Nanobody design against a Comamonas Mor transcription activator domain-containing protein

Target, the Mor transcription activator domain-containing protein from Comamonas (possibly one domain of it): MTKEKRQQLADAAILVLVEQFGHSVAKHLVNALGRPEVVAAFPRVLATQHAQQLHAEGLSPRDASYRIAELTGMSVRNARRYADAAGQAEST

Starting nanobody, numbered sequentially along the chain: QVQLVESGGGSVQAGGSLRLSCAASGYTYGDALMAWFRQAPGKGDERVAVILTSVGVTNYADSVKGRFTISQDNAKNTVYLQMNSLKPEDTALYYCASRRLLSGLGRYTNWGQGTQVTVSS

Here is the predicted structure of the unmutated complex.
Amino acid sequence: MTKEKRQQLADAAILVLVEQFGHSVAKHLVNALGRPEVVAAFPRVLATQHAQQLHAEGLSPRDASYRIAELTGMSVRNARRYADAAGQAEST
Amino acid sequence: QVQLVESGGGSVQAGGSLRLSCAASGYTYGDALMAWFRQAPGKGDERVAVILTSVGVTNYADSVKGRFTISQDNAKNTVYLQMNSLKPEDTALYYCASRRLLSGLGRYTNWGQGTQVTVSS
């Protein structure tokens, strides 16, 4: 199985866990399952979903980036990419 | 190939209890999701309970929280739905579904035929 396919499967699994169990439980499940590809992908998937929510709530990309960084542990600069992307997804 | 067979449906009076079983055959389990769905007349499908079988963590629809319990017996490859304090609005065809967590699919891939539950007032 390719690295790209493993990443796709991990991302899909995280979305399923969040959908079926919610963010808080999904975080614990990701760690309990102990699959490196899922553990590594969780912050990115969480950041994408949270950015979409914060954008819908009216937060600026700047303010959203700080919230995303706090939630995921990533840098504010890295979190800003997710906040900006959420605004672009709605501009169609 | 996973096959799922439900049993335990029937008719009960409101306030009563039933226990549904979903027996799985073929290769299953590991990092699998097993769920119970129901379809009432004139309504869409509702997922009422789910379990991640490798860890045993569960979740429920708000309409059944506190009344229904999903559980598993891994030695028998079987998932159960204990339904207590049944109400007429719980009347539905109940069916189980499964998927592997790492299938890459956004949908359940295996479905049972269903077992009817009828709750009279």

The structures and binding outcomes here are all predictions, with no experimental measurements behind them.

1. The first design carries Leu102Phe in CDR3, and its predicted binding is far stronger than that of the starting nanobody. The starting sequence cannot be placed reliably on the target, whereas Phe102 settles against target Ala13, Arg35 and Val38. A broad aromatic ring plausibly covers these small nonpolar side chains and the arginine's aliphatic stem better than leucine can. This design becomes the incumbent, the best so far and the base for further changes.

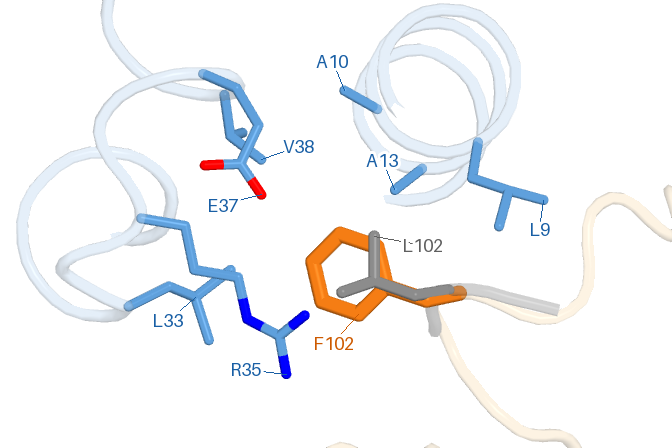
Leu102Phe, with the old side chain in gray, the new one in orange, and target residues including Ala13, Arg35 and Val38 in blue. Throughout, dashed lines are the polar contacts of just the one model drawn; the discussion ignores those that don't recur across predictions.

2. Leu33Asn, in the binder's CDR1, is predicted to reduce affinity sharply. The leucine rests against target Phe21, and with asparagine there the complex no longer has a dependable arrangement. A polar amide is probably a poor partner for that ring. The incumbent stands.

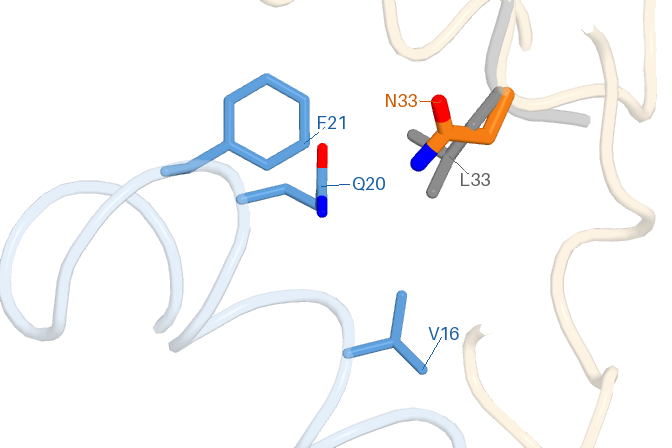
Leu33Asn laid onto the incumbent's pose, near target Val16, Gln20 and Phe21.

3. The consequence of Gly106Leu in CDR3 is stronger computed binding. Glycine makes no lasting contact, while leucine reaches Ala12 and Leu15 on a target helix. The likely gain is the burial of nonpolar surface that a residue without a side chain leaves uncovered. Leu106 is carried forward.

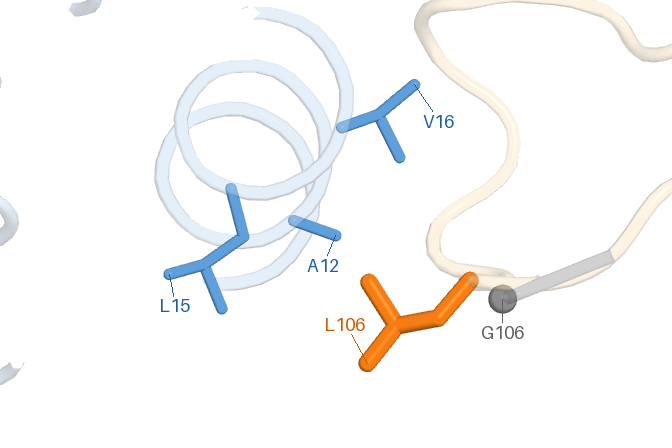
Gly106Leu beside target Ala12, Leu15 and Val16.

4. If Asn59Asp is introduced into CDR2, binding is expected to weaken greatly. Asn59 hydrogen-bonds to the backbone of target Gln20 and lies against Phe21; the aspartate variant finds no convincing position on the target. Aspartate has nearly the same shape, but it cannot donate a hydrogen bond and brings a charge next to an aromatic ring, either of which could explain the loss. Asn59 stays.

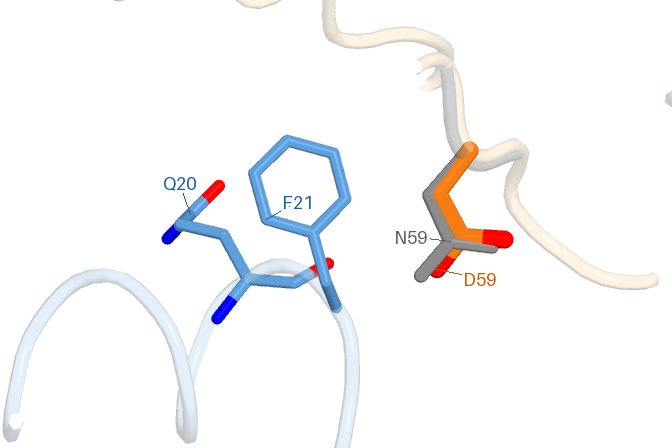
Asn59Asp superimposed on the incumbent's pose, with target Gln20 and Phe21.

5. The next design has Ile51Gly in CDR2, and its modelled binding is weaker than the incumbent's. Both residues only graze target Phe21, so the contacts do not explain the result. Glycine may loosen the strand that supports the neighbouring binder residues. The change is dropped.

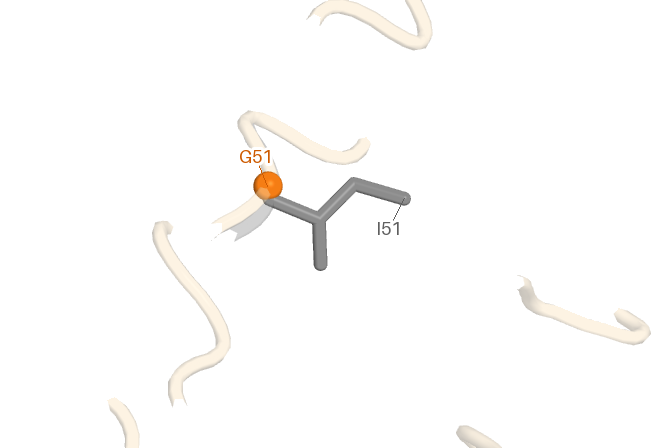
Ile51Gly, with no target residue close enough to be drawn.

6. Ser103Asp in CDR3 is predicted to be roughly neutral for affinity. Serine and aspartate alike just brush target Leu9, which suggests that the new charge stays in solvent, where it neither helps nor costs much. The incumbent keeps Ser103.

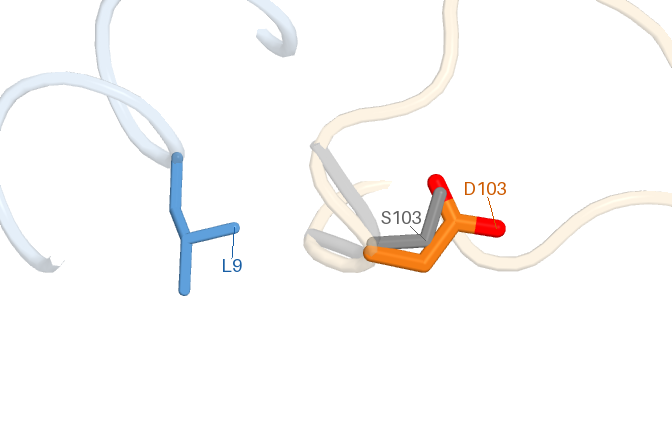
Ser103Asp near target Leu9.

7. Tyr108Leu in CDR3 results in much weaker predicted binding. Tyr108 both lies against target Gln20 and hydrogen-bonds to it. Leucine holds no consistent contact with the target, and the binder shifts position. Being shorter and lacking a polar group, it presumably cannot replace either role of the tyrosine, which is retained.

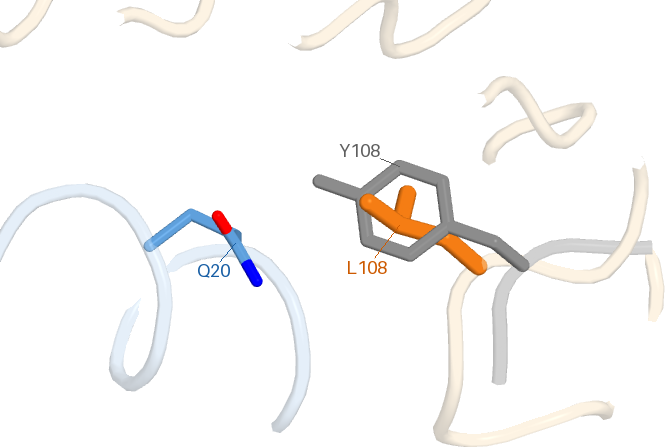
Tyr108Leu next to target Gln20.

8. With Leu101Phe in CDR3, binding is expected to fall steeply. Phenylalanine meets the same target residues as leucine: Ala13, Val16 and Leu17. Elsewhere, binder Leu33 gains contact with target Gln20, and Phe102 with target Leu9. However, binder Asp31 loses its salt bridge to target Arg35, and binder Leu52 and Val55 come away from target Leu29. The larger ring seems to pry other parts of the interface apart, and it is not kept.

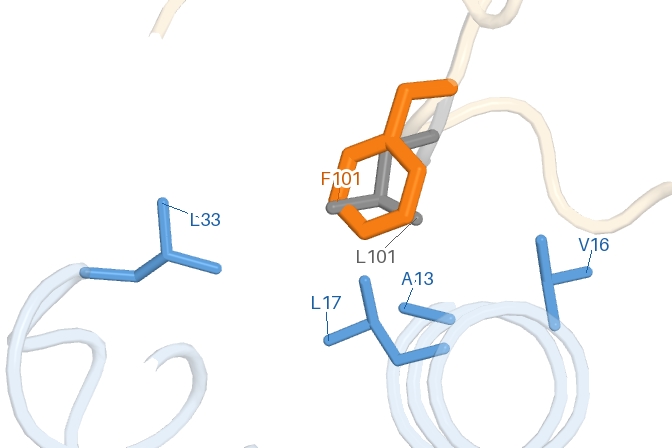
Leu101Phe among target Ala13, Val16, Leu17 and Leu33.

9. Here the design is Ala32Thr/Val55Leu/Gly104Glu, with a change in each CDR, and its computed binding is stronger than the incumbent's. Binder position 32 has no stable contact before or after. Position 55 moves from target Leu29 to target Leu33. Gly104 only skims target Leu9 and Ala12, whereas Glu104 lies along target Lys5 and Gln8 and forms a salt bridge with the lysine. Binder Leu101 also trades target Val16 for target Leu33. The charge pair is an appealing explanation, but no change is tested alone. All three enter the new incumbent.

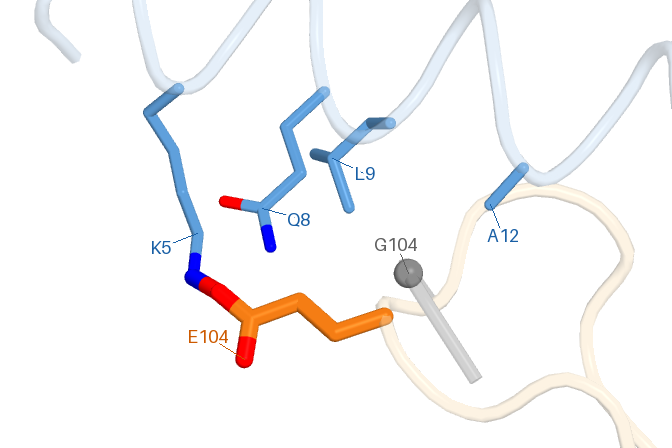
Gly104Glu with target Lys5, Gln8, Leu9 and Ala12.

10. Val57Trp/Thr58Tyr/Asn59Phe, all in CDR2, is predicted to lower affinity. Trp57 keeps valine's contacts with target Phe21 and Leu29 and adds Val25, while position 58 remains at the fringe of Phe21. Phe59 still meets that ring but gives up the hydrogen bond to the target's Gln20 backbone. Binder framework Arg47 loses its own bond to that backbone, instead resting against Gln20 and forming a salt bridge with target Glu19. The lost hydrogen bonds may outweigh the added contact, though the changes cannot be separated. None is kept.

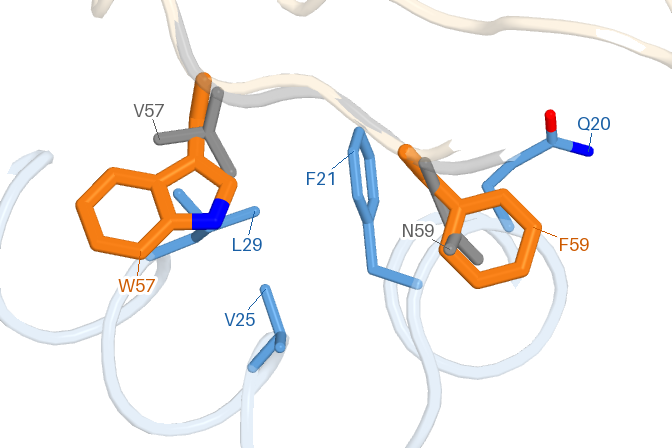
Val57Trp and Asn59Phe with target Gln20, Phe21, Val25 and Leu29.

11. The modelled consequence of Val50Thr/Val57Tyr/Leu106Asp is weakened binding. In CDR2, Val50 sits against target Phe21, but threonine only brushes it and Gln20. Tyr57 leaves Phe21, keeps target Leu29, and reaches Val25 and His28, hydrogen-bonding to the histidine. Asp106 abandons target Ala12 and Leu15. Binder Arg47 exchanges its hydrogen bonds to target Gln20 for simple packing there and a salt bridge to Glu19. Putting polar groups on nonpolar patches is a likely cost, although no single change can be blamed. The incumbent is unchanged.

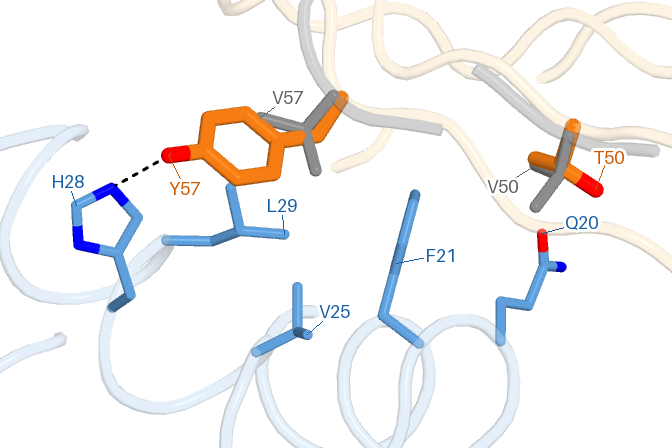
Val57Tyr and Val50Thr with target Gln20, Phe21, Val25, His28 and Leu29.

12. If Leu55Phe is made in CDR2, predicted binding stays about the same. Leucine touches target Leu33, and phenylalanine extends that to target Leu29 and Ala32. Binder Phe102 also picks up target Leu33. There appears to be room for a ring here, but the wider contact brings no clear benefit, so Leu55 remains.

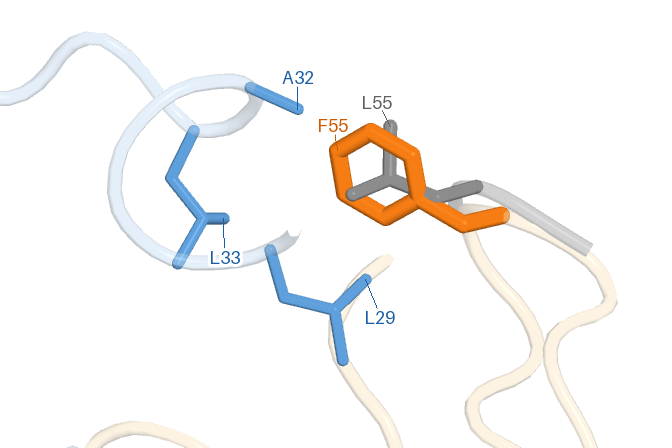
Leu55Phe beside target Leu29, Ala32 and Leu33.

13. This design combines Leu33Phe/Ile51Leu/Ser103Tyr, and its predicted binding is weaker than the incumbent's. Binder Phe33 spreads from target Phe21 onto Val16, Leu17 and Gln20. Position 51 loses its faint contact with Phe21, and Tyr103, like serine, hardly reaches target Leu9 and Ala12. Binder Leu52 parts from target Leu29, and Arg47 again swaps its bond to the target's Gln20 backbone for packing on Gln20 and a salt bridge with Glu19. Extra bulk at position 33 might displace its neighbours, but that change is not isolated. The set is discarded.

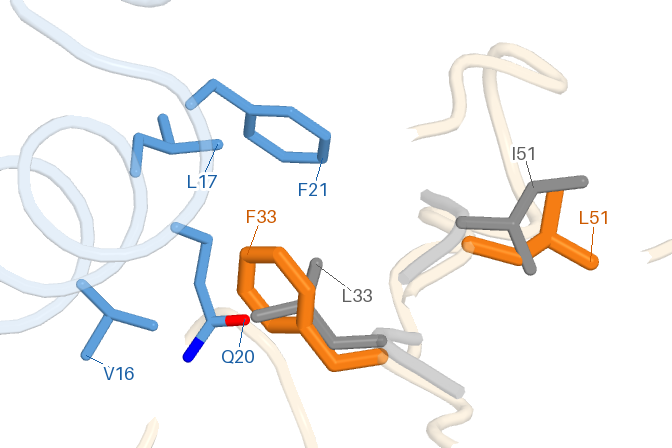
Leu33Phe and Ile51Leu with target Val16, Leu17, Gln20 and Phe21.

14. Leu101Ile/Ser103Tyr/Tyr108Arg, all in CDR3, is computed to reduce affinity by a wide margin. Where Leu101 spans target Ala13, Leu17 and Leu33, isoleucine holds only Leu17, perhaps because it branches closer to the backbone. Tyr103 stays peripheral, and Arg108 loses tyrosine's hold on target Gln20. Binder Arg99 leaves target Val16, while Phe102 gains target Leu33. Design 7 suggests that losing Tyr108 could account for much of the drop, though the other changes may contribute. The incumbent holds.

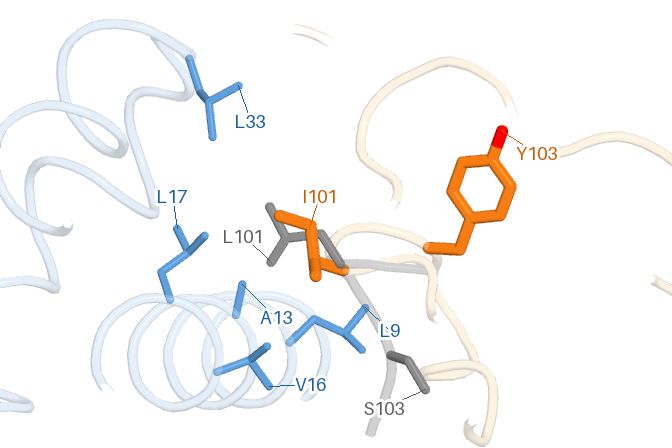
Leu101Ile and Ser103Tyr with target Leu9, Ala13, Val16, Leu17 and Leu33.

15. Val57Ser/Thr58Val/Tyr108Asn leads to greatly weakened binding in the prediction. In the incumbent, Val57 covers target Phe21 and Leu29, Thr58 is marginal, and Tyr108 engages target Gln20. The variant cannot be positioned with confidence, so its contacts are unknown. Small polar residues at 57 and 108 plausibly undermine both sites at once. These changes are also dropped.

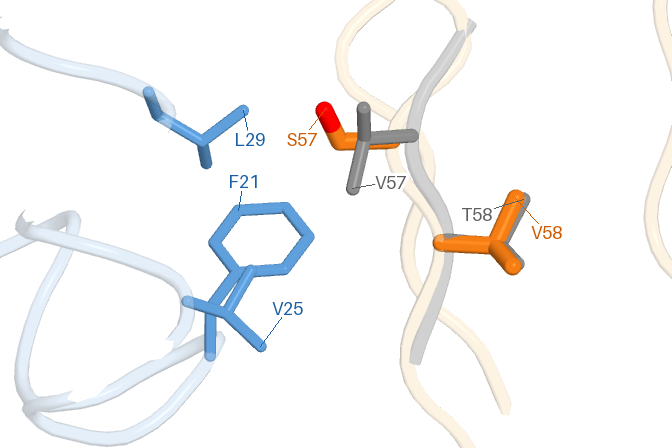
Val57Ser and Thr58Val overlaid on the incumbent's pose, with target Phe21, Val25 and Leu29.

16. If Leu52Glu goes into CDR2, binding is expected to become far weaker. Leu52 rests on target Phe21 and Leu29. Glutamate leaves the ring and lies against target Leu29 and Leu33, while binder Leu101 loses its contact with the latter. A carboxylate among leucines probably pays to shed water without finding a compensating charge. Leu52 is retained.

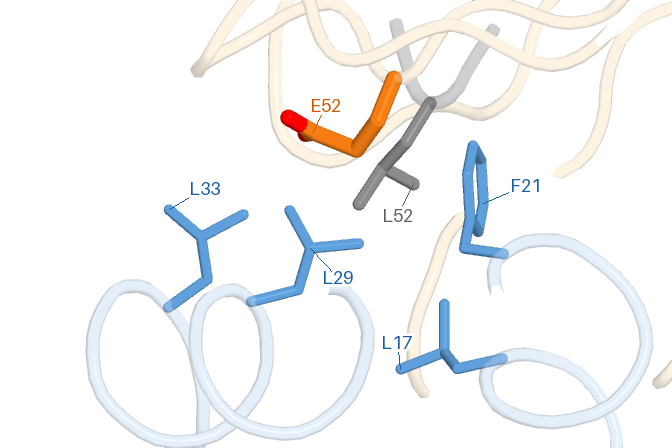
Leu52Glu among target Leu17, Phe21, Leu29 and Leu33.

17. The design with Phe102Gly in CDR3 has weaker modelled binding than the incumbent. The ring's contacts with target Ala13, Arg35 and Val38 disappear, leaving glycine with a glancing approach to target Leu9, and binder Leu101 loses target Leu33. Together with design 1, this suggests that the ring suits the patch particularly well. Phe102 stays.

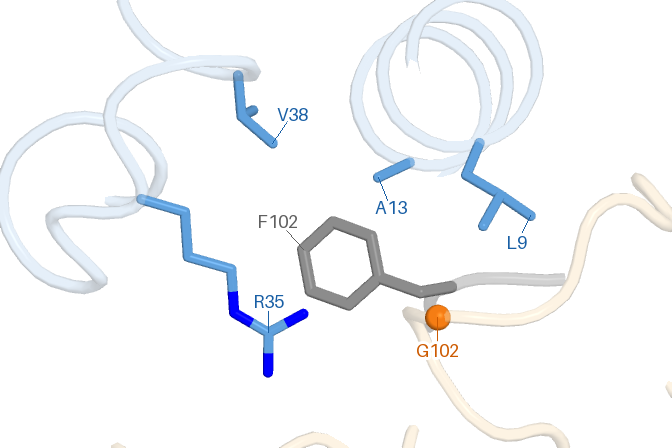
Phe102Gly with target Leu9, Ala13, Arg35 and Val38.

The best overall is design 9, which carries Ala32Thr/Val55Leu/Leu102Phe/Gly104Glu/Gly106Leu. It has a confidently modelled interface and is predicted to bind far better than the starting nanobody.

Its sequence: QVQLVESGGGSVQAGGSLRLSCAASGYTYGDTLMAWFRQAPGKGDERVAVILTSLGVTNYADSVKGRFTISQDNAKNTVYLQMNSLKPEDTALYYCASRRLFSELLRYTNWGQGTQVTVSS

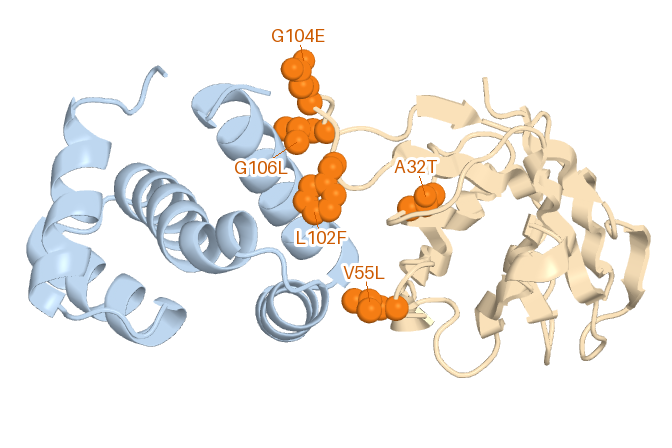
The whole final complex, with the target in pale blue, the binder in pale orange and the side chains that differ from the start as orange spheres.

Against this target, the predictions favor well-fitted nonpolar side chains on the helices, supported by specific polar contacts. Binder Leu33, Val50, Leu52 and Val57 gather around target Phe21, and the latter two also cover target Leu29. In CDR3, the preference is for leucine at 101 against target Ala13, Leu17 and Leu33, phenylalanine at 102 against target Ala13, Arg35 and Val38, and leucine at 106 against target Ala12 and Leu15.

Target Gln20 calls for hydrogen-bonding partners, supplied by binder Asn59, Tyr108 and Arg47. The favored design also pairs binder Asp31 with target Arg35 and binder Glu104 with target Lys5, although neither salt bridge is tested alone. There is some latitude at binder position 55, which accepts leucine or phenylalanine, and at 103, which accepts serine or aspartate.

The predictions argue against polar or charged replacements for binder Leu33 and Leu52, aspartate at 59, a bulky ring at 101, glycine at 51 or 102, and giving up Tyr108. Larger side chains tend to fare poorly when their new contacts come at the expense of existing ones elsewhere in the interface.